The starting design is a nanobody (VHH) modelled against an Ead/Ea22-like family protein from Enterobacteriaceae, where it lies across two helical stretches and the loop between them. The structures and all effects on binding described here come from computation rather than experiment.

Target sequence: MSIRTYAVNCNDAWLNTEGDDISGSYVKYKDHQEVVAALEARCAALAAENAALKQSEKEFNNFCRQEYYGWEDNFTETPATDALLAEVRAQGVDMARNAMIDFVDGEVGPNKNVPGLIRGAEICVSIAEQLREGGNQ

Starting nanobody: QVQLAETGGGLVQPGGARTLSCAASESISRMIGVGWYRQAPGKPRELVAEIYRGGNLYYGDSLKGRFTISRDNAANTVNLQMNNLAPEDTALYYCNARELSYRTFNHYWGQGTQVTVSS

Predicted starting complex, target first:
């Protein structure tokens, strides 16, 4: 996957004397958003495959318990996937926090709801922390 | 760690005016909100006024437009202009700042300054 890059060009002769140095590579925000969305879609597909494989494993254990005396269930641990899913969930909560703070930052004039929105954002911080801690255990 | 120091408290006659000032040890421009709380004896602490990072304001309902909050980001100060003070405004007034830093939500409190309104 590739992303289109752009350069900023200053037409001031003083700035152009920086020689052959590239002034930096930039991406459009929309192009960045598209790459992130594609990567998130790929991660979601892998997580769904992981869950389906775990479900198939659960069904296999159920079958074996029916057919074999004394069967002990066997489960595959996926700590890296579990941690990633916990982080993705926590990031979703962080987005809710950010939306509340963005509303407060953009609010003009007195608004009696602002203290409650900031309290809501604080609660979101606590929830996201709990989600991240659960994923690392 | 941000330290907050309040000044401007004291004894005031009813109908009088007073300006409280809060000096911060670090930049207040990054704080989501900076403002004032008060606590009268035997009562819970209540939000008096707050100014938010985007410039919007909140005032408690009980103030009836008598108080004005302002901030000076260059001086790292938050001021509360209090007018037409009444005995009901007698309280310990605390400066507060709220910060979202990375994944933590921090609260900073001053020691408080006493405002006493009596004849």
């Amino acid at each position: 996957m590739s992303i289109r890059t752009y350069a900023v060009n200053c037409n001031d002769a003083w700035l152009n004397t920086e020689g052959d140095d590239i002034s930096g590579s930039y991406v459009k925000y929309k192009d960045h958003q598209e790459v992130v969305a594609a990567l998130e879609a790929r991660c979601a597909a892998l997580a769904a495959e992981n869950a389906a494989l775990k479900q198939s494993e659960k069904e296999f254990n159920n079958f074996c318990r029916q057919e074999y005396y004394g069967w002990e269930d066997n489960f595959t641990e996926t700590p890296a996937t579990d941690a990633l899913l916990a982080e993705v969930r926590a990031q979703g909560v962080d987005m809710a926090r950010n939306a509340m703070i963005d509303f407060v930052d953009g609010e003009v004039g007195p608004n009696k709801n602002v203290p409650g929105l900031i309290r809501g954002a604080e609660i979101c911080v606590s929830i996201a922390e709990q989600l991240r801690e659960g994923g690392n255990q | 760690q941000v330290q907050l120091a309040e000044t401007g408290g004291g004894l005031v006659q009813p109908g009088g005016a007073r300006t409280l000032s809060c000096a911060a040890s670090e930049s207040i421009s990054r704080m989501i909100g900076v403002g004032w709380y008060r606590q009268a004896p035997g009562k819970p602490r209540e939000l008096v006024a707050e100014i938010y990072r985007g410039g919007n304001l909140y005032y408690g309902d009980s103030l009836k437009g008598r108080f004005t909050i302002s901030r000076d980001n260059a001086a790292n100060t938050v001021n509360l202009q209090m007018n037409n003070l009444a005995p009901e405004d007698t309280a310990l007034y605390y400066c507060n700042a709220r910060e979202l830093s990375y994944r933590t939500f921090n609260h900073y409190w001053g020691q408080g300054t006493q405002v006493t309104v009596s004849s």

Residues are numbered sequentially along each chain, not by an antibody scheme. In CDR1, the binder's Ile32 rests on target Ile101 and Ile118. In CDR2, Tyr52 meets target Val114 and Ile118, Arg53 forms a salt bridge with Asp105, and Asn56 and Tyr58 lie along the target loop. In CDR3, Arg98, Phe105 and His107 face the target helix from Ile118 to Val125, while Leu100 reaches target Arg97 and Arg103 pairs with target Glu87.

Each variant is built on the template, meaning the best design so far, and compared with it. Substitutions always refer to the binder.

## Variant 1: N56L+R103S

Asn56 leans on target Glu107 and hydrogen-bonds to its backbone, while Arg103 pairs with target Glu87 near the like-charged Arg132. With both replaced, predicted affinity falls, and the template is kept. The variant cannot be placed reliably on the target. Losing the hydrogen bond, losing the salt bridge or fitting in a leucine could each be responsible.

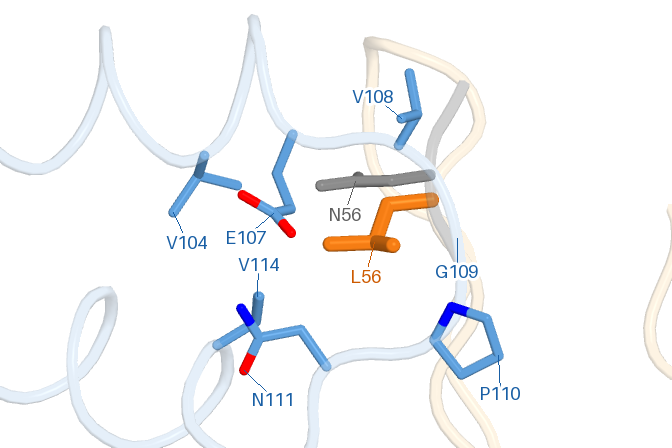
N56L beside target Glu107 to Asn111, with the old side chain gray, the new one orange and target residues blue. Here and below, any dashes link polar atoms that lie close in one sampled model; only those that persist from model to model count as bonds in the text.

## Variant 2: L57I

Leu57 in CDR2 only grazes target Pro110. Isoleucine leaves computed binding about the same and is not adopted. It makes no lasting contact with the target, suggesting that this side chain contributes little.

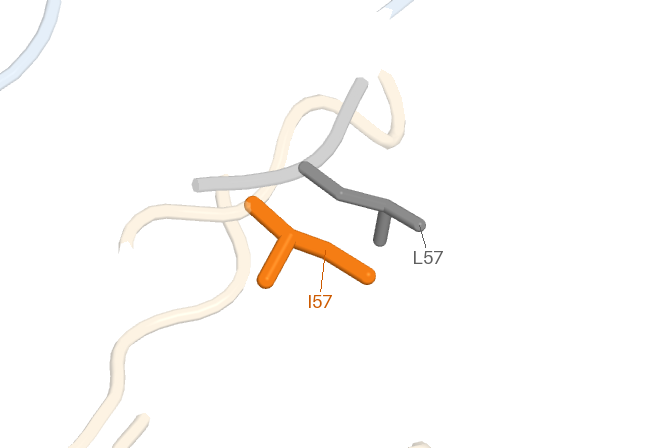
L57I, with no target residue near enough to be drawn.

## Variant 3: R53S+G54S

Arg53 forms the salt bridge to target Asp105, which neighboring Gly54 just brushes. Computed binding goes down with the two serines, so the template stands. No dependable pose emerges. Loss of the charge pair is a likely cause, although its effect is not separated from that of replacing the glycine.

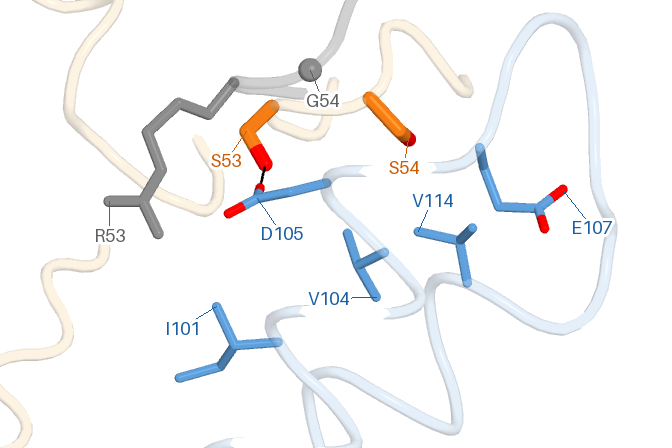
R53S+G54S near target Val104, Asp105 and Glu107.

## Variant 4: N56V

Valine replaces Asn56, whose amide hydrogen-bonds to the backbone of target Glu107. Predicted affinity rises, and this variant becomes the template.

Val56 nestles among target Glu107, Val108, Asn111 and Val114. Next to it, binder Leu57 gains backbone-to-backbone hydrogen bonds with target Gly109 and Asn111, though binder Phe105 loses touch with target Ile118. A compact nonpolar residue appears to let the two backbones pair, repaying the loss of a side-chain hydrogen bond.

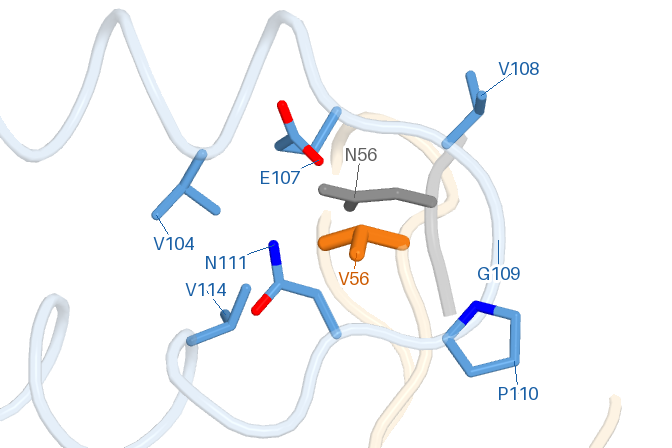
N56V among target Glu107, Val108, Asn111 and Val114.

## Variant 5: G55N+L57H

Gly55 lightly touches target Gly109, and the Leu57 backbone bonds to target Gly109 and Asn111. Predicted affinity falls sharply, and the pair is dropped. The variant has no reliable pose to inspect. Together the new side chains may disturb the backbone pairing, but neither can be blamed individually.

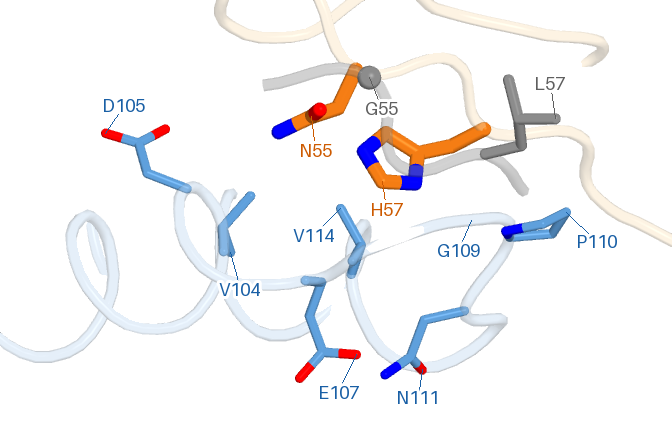
G55N+L57H beside target Gly109, Pro110 and Asn111.

## Variant 6: S101I+T104Y

In CDR3, Ser101 has no consistent target partner, and Thr104 only skims target Val125. Computed binding goes up, and both substitutions enter the template. Ile101 still makes no persistent contact, and Tyr104 remains at the fringe of Val125, so the contacts do not explain the gain.

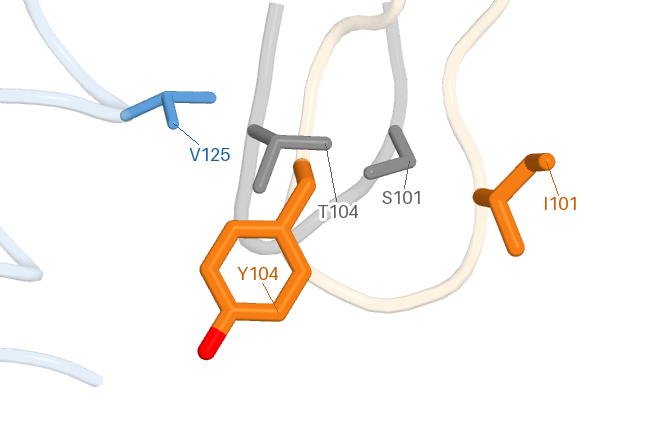
S101I+T104Y with target Val125.

## Variant 7: Y52W+F105Y

Tyr52 lies against target Val104, Val114 and Ile118, and Phe105 against target Ala121, Glu122 and Val125. Changing both rings sends computed binding far down, and the template is retained. The model finds no convincing placement. Tryptophan may be too bulky at position 52, or a hydroxyl at position 105 may be costly to bury against a largely nonpolar surface.

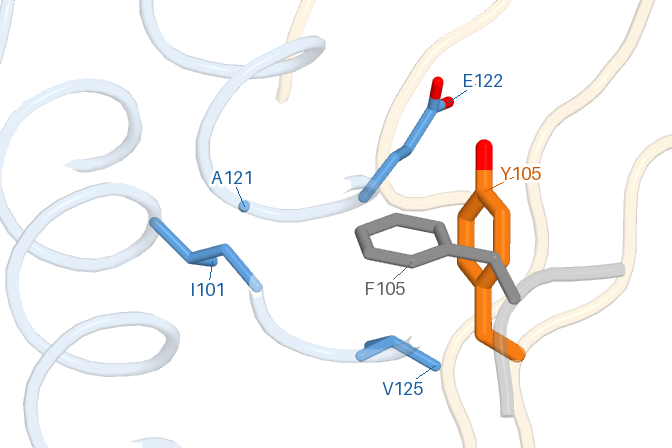
F105Y, with the variant laid onto the template's pose, near target Ile101, Ala121, Glu122 and Val125.

## Variant 8: V56A

In the current template, Val56 touches target Glu107, Pro110 and Val114. When it is trimmed to alanine, predicted affinity rises, and Ala56 is carried forward.

Ala56 sits against target Glu107, and their backbones hydrogen-bond. Binder Gly55 gains a backbone bond to target Gly109, while binder Leu57 and Arg53 settle against Gly109 and Asp105, respectively. The smaller side chain probably lets CDR2 draw closer to the target loop, so that removing atoms creates contacts.

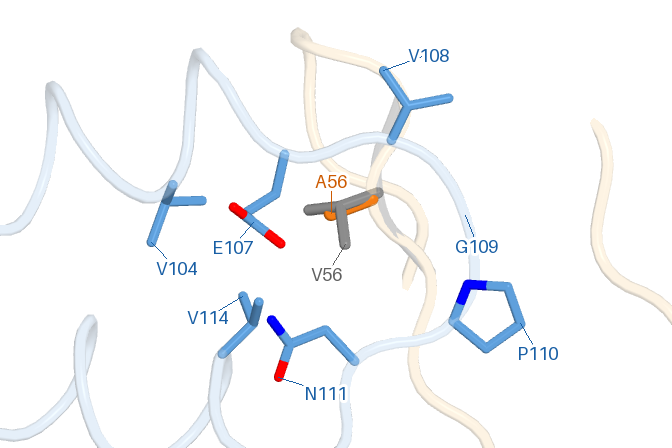
V56A beside target Glu107, Gly109, Pro110 and Val114.

## Variant 9: A56Q

Glutamine takes the place of Ala56, which rests on target Glu107 and bonds to its backbone. Predicted affinity falls steeply, and alanine stays. No trustworthy pose is found, but a long polar side chain would plausibly prevent the close approach of the two backbones.

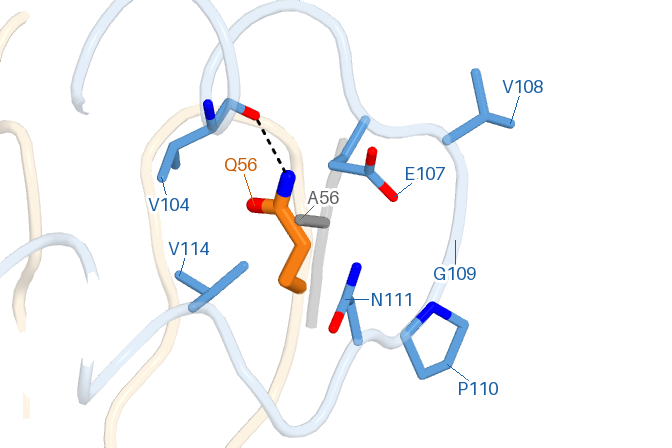
A56Q next to the target loop from Glu107 to Asn111.

## Variant 10: Y104T

Tyr104, in marginal contact with target Val125, reverts to threonine. Computed binding is essentially unchanged, and the template keeps its tyrosine. Thr104 has no stable target contact. The ring seems dispensable, which points to S101I as the likelier source of the gain in variant 6.

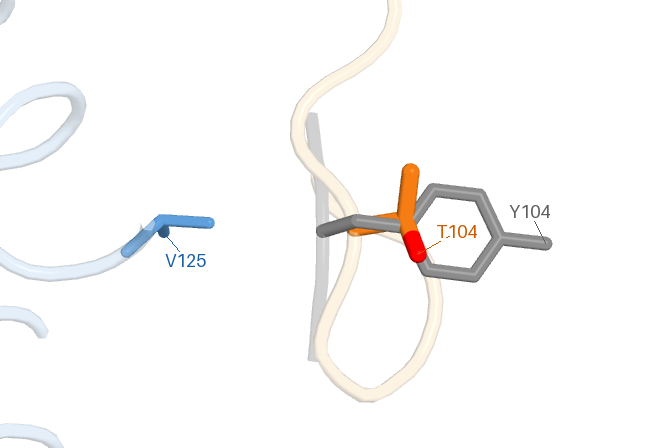
Y104T with target Val125.

## Variant 11: R98Q+Y104T+F105W

Arg98 touches target Ile118 and forms a salt bridge with Glu122. Tyr104 grazes target Val125, and Phe105 covers target Ala121, Glu122 and Val125. With all three changed, predicted affinity rises, giving a new template.

Trp105 keeps the phenylalanine's partners and also reaches target Ile101 and Ile118. Gln98 only brushes the arginine's former partners, Thr104 makes no regular contact, and binder Ile32 loses target Ile101. The broad indole probably buries enough hydrophobic surface to outweigh the lost salt bridge, although R98Q may also contribute.

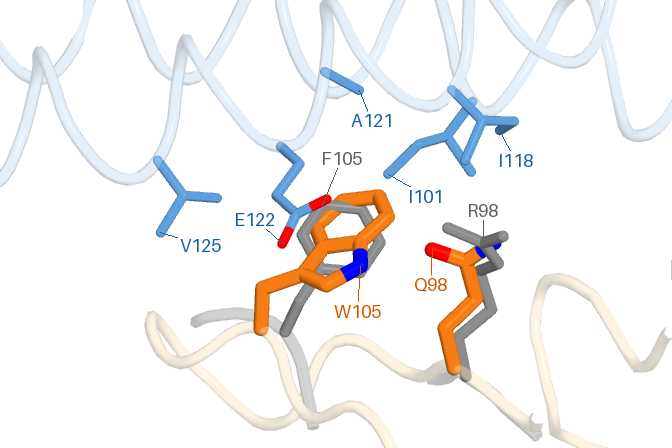
R98Q+F105W facing target Ile101, Ile118, Ala121, Glu122 and Val125.

## Variant 12: G55N+L57S+H107N

Gly55 and Leu57 bond to the backbone of the target loop, Leu57 also rests on target Gly109 and Pro110, and His107 hydrogen-bonds to target Glu122. Computed binding holds about level, and the template is unchanged.

Asn55 and Ser57 preserve the backbone bonds, and binder Asn107 still bonds to Glu122. Binder Ile32 regains target Ile101, while Arg53 loses its packing against target Asp105. The substitutions are probably tolerated because the hydrogen bonds survive. This also shifts suspicion in variant 5 toward His57, alone or combined with Asn55.

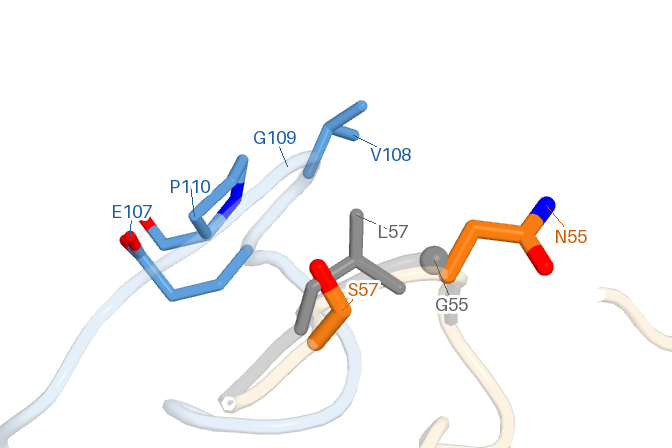
G55N+L57S along target Glu107, Val108, Gly109 and Pro110.

## Variant 13: L100N

Leu100 in CDR3 lies against target Arg97. Predicted affinity scarcely moves with asparagine, so leucine remains. Asn100 keeps the contact and adds a hydrogen bond to Arg97, as does the backbone of binder Tyr102, and binder Ile32 again touches target Ile101. The new bonds may only repay the cost of stripping water from these polar groups.

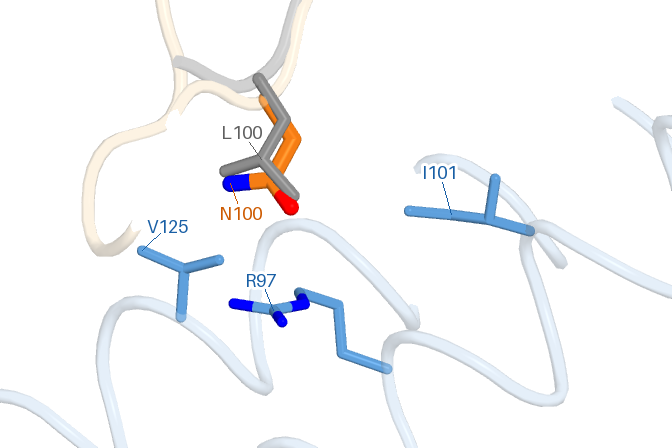
L100N near target Arg97, Ile101 and Val125.

## Variant 14: G54Y

Gly54 makes glancing contact with target Asp105, Glu107 and Val108. Tyrosine brings no clear change in computed binding and is not kept. Tyr54 rests on Asp105 while binder Arg53 loses its packing there, so one contact appears simply to replace another.

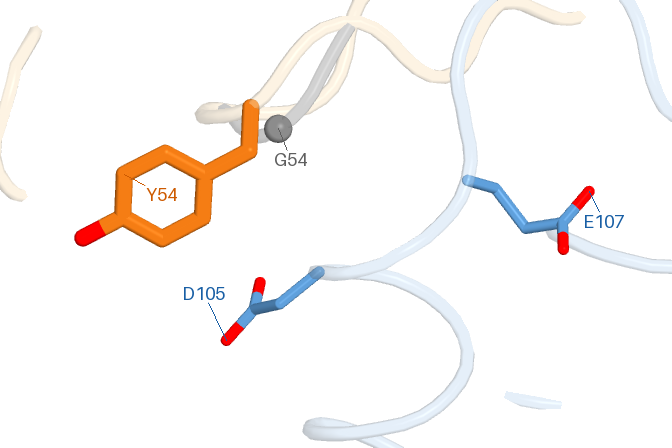
G54Y beside target Asp105 and Glu107.

## Variant 15: Y52F+A56S+R103K

Tyr52 contacts target Val104, Val114 and Ile118, Ala56 bonds to the backbone of target Glu107, and Arg103 pairs with target Glu87. Computed binding goes down by a wide margin, and none of the substitutions is retained.

The nanobody shifts on the target. Phe52 trades Val104 for Pro115, Ser56 moves to target Asn111 and Pro115, and Lys103 leaves Glu87 for a faint contact with target Asn98. Binder Glu50 gains a salt bridge to target Arg119, but Ile32 loses target Ile118. Three conservative changes together seem to pull CDR2 out of register, and their individual shares are unknown.

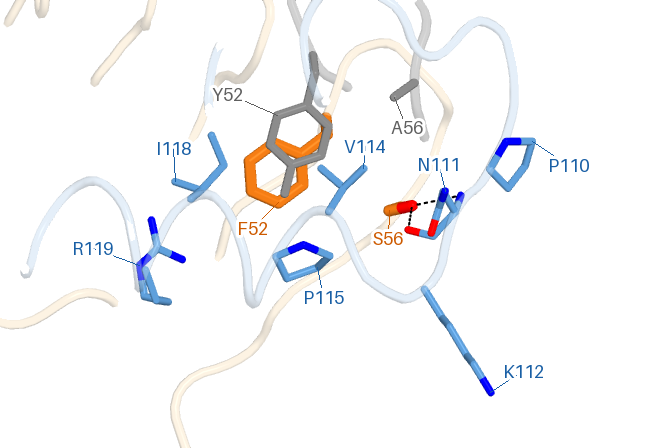
Y52F+A56S near target Asn111, Val114, Pro115, Ile118 and Arg119.

## Variant 16: A56E

Ala56, tucked against target Glu107, becomes glutamate. Predicted affinity falls, and the template stands.

In a shifted pose, Glu56 touches target Pro110, Asn111, Val114 and Pro115 and bonds to the Asn111 backbone. Binder Glu50 pairs with target Arg119, but Ile32 and Tyr52 lose target Ile118 and Val104, respectively. A long acidic side chain probably fits poorly beside Glu107, and its new contacts come at the expense of hydrophobic packing elsewhere.

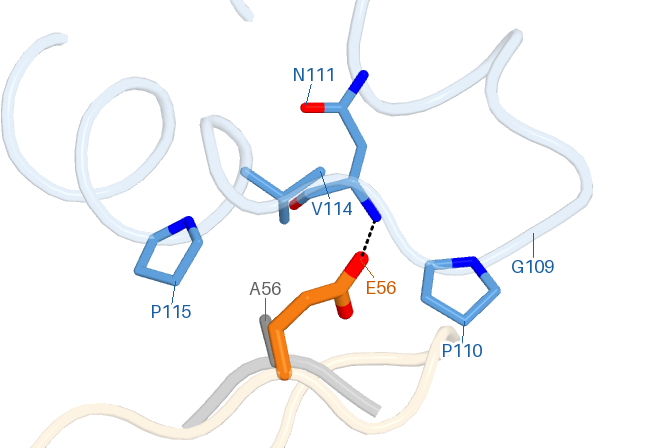
A56E, with the template laid onto the variant's pose, near target Pro110, Asn111, Val114 and Pro115.

## Variant 17: A56N+Q98E+W105F

Ala56 bonds to target Glu107, Gln98 skims target Ile118 and Glu122, and Trp105 spans both target helices. Computed binding goes down, leaving the template in place.

Asn56 bonds to the backbone of target Gly109, but binder Gly55 and Leu57 lose their own bonds to it. Phe105 does not reach target Ile101 or Ala121. Glu98 gains a salt bridge to target Arg119, and binder Ile32 and Leu100 pick up Ile101. Weaker backbone pairing and the smaller ring plausibly outweigh these gains.

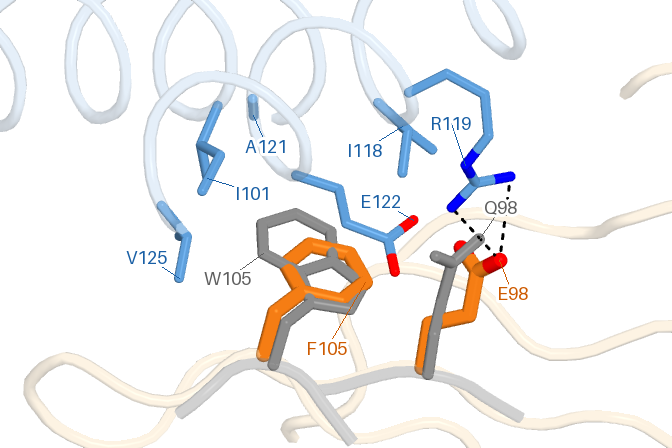
Q98E+W105F facing target Ile101, Ile118, Arg119, Glu122 and Val125.

## The resulting design

The best design overall is variant 11, which differs from the start by N56A+R98Q+S101I+F105W. Its predicted binding is far better than that of the starting nanobody, and its interface is modelled with moderate confidence.

Final nanobody: QVQLAETGGGLVQPGGARTLSCAASESISRMIGVGWYRQAPGKPRELVAEIYRGGALYYGDSLKGRFTISRDNAANTVNLQMNNLAPEDTALYYCNAQELIYRTWNHYWGQGTQVTVSS

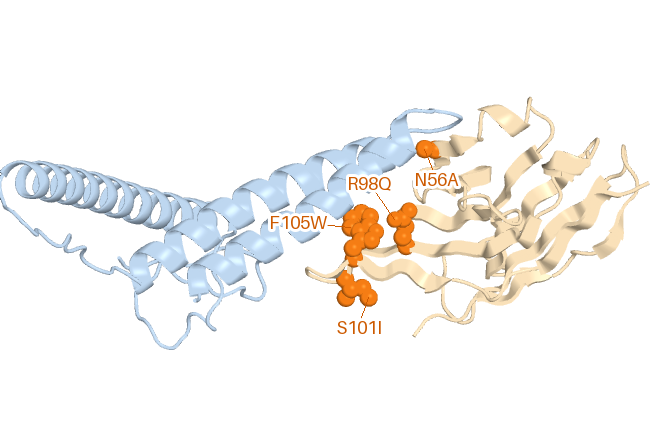
The final complex, with the target pale blue, the binder pale orange and side chains that differ from the start as orange spheres.

The predictions favor a binder whose residues 55 to 57 pair backbone to backbone with target Glu107, Gly109 and Asn111. Position 56 does best with a small nonpolar side chain, alanine ahead of valine, whereas positions 54, 55 and 57 accept some variety. On the helices, the favored design places a large aromatic residue at 105 over target Ile101, Ile118, Ala121 and Val125, supported by Ile32 and Tyr52. It also keeps Arg53 and Arg103 opposite target Asp105 and Glu87, and a hydrogen-bond donor at binder position 107 for Glu122. The evidence for these aromatic and polar choices comes only from combined substitutions, and Ile32 is untested.

The clearest thing to avoid is a long or charged side chain at position 56. The predictions also disfavor the pairs G55N+L57H and Y52W+F105Y, and they do not reward new salt bridges gained at the cost of backbone pairing and hydrophobic fit.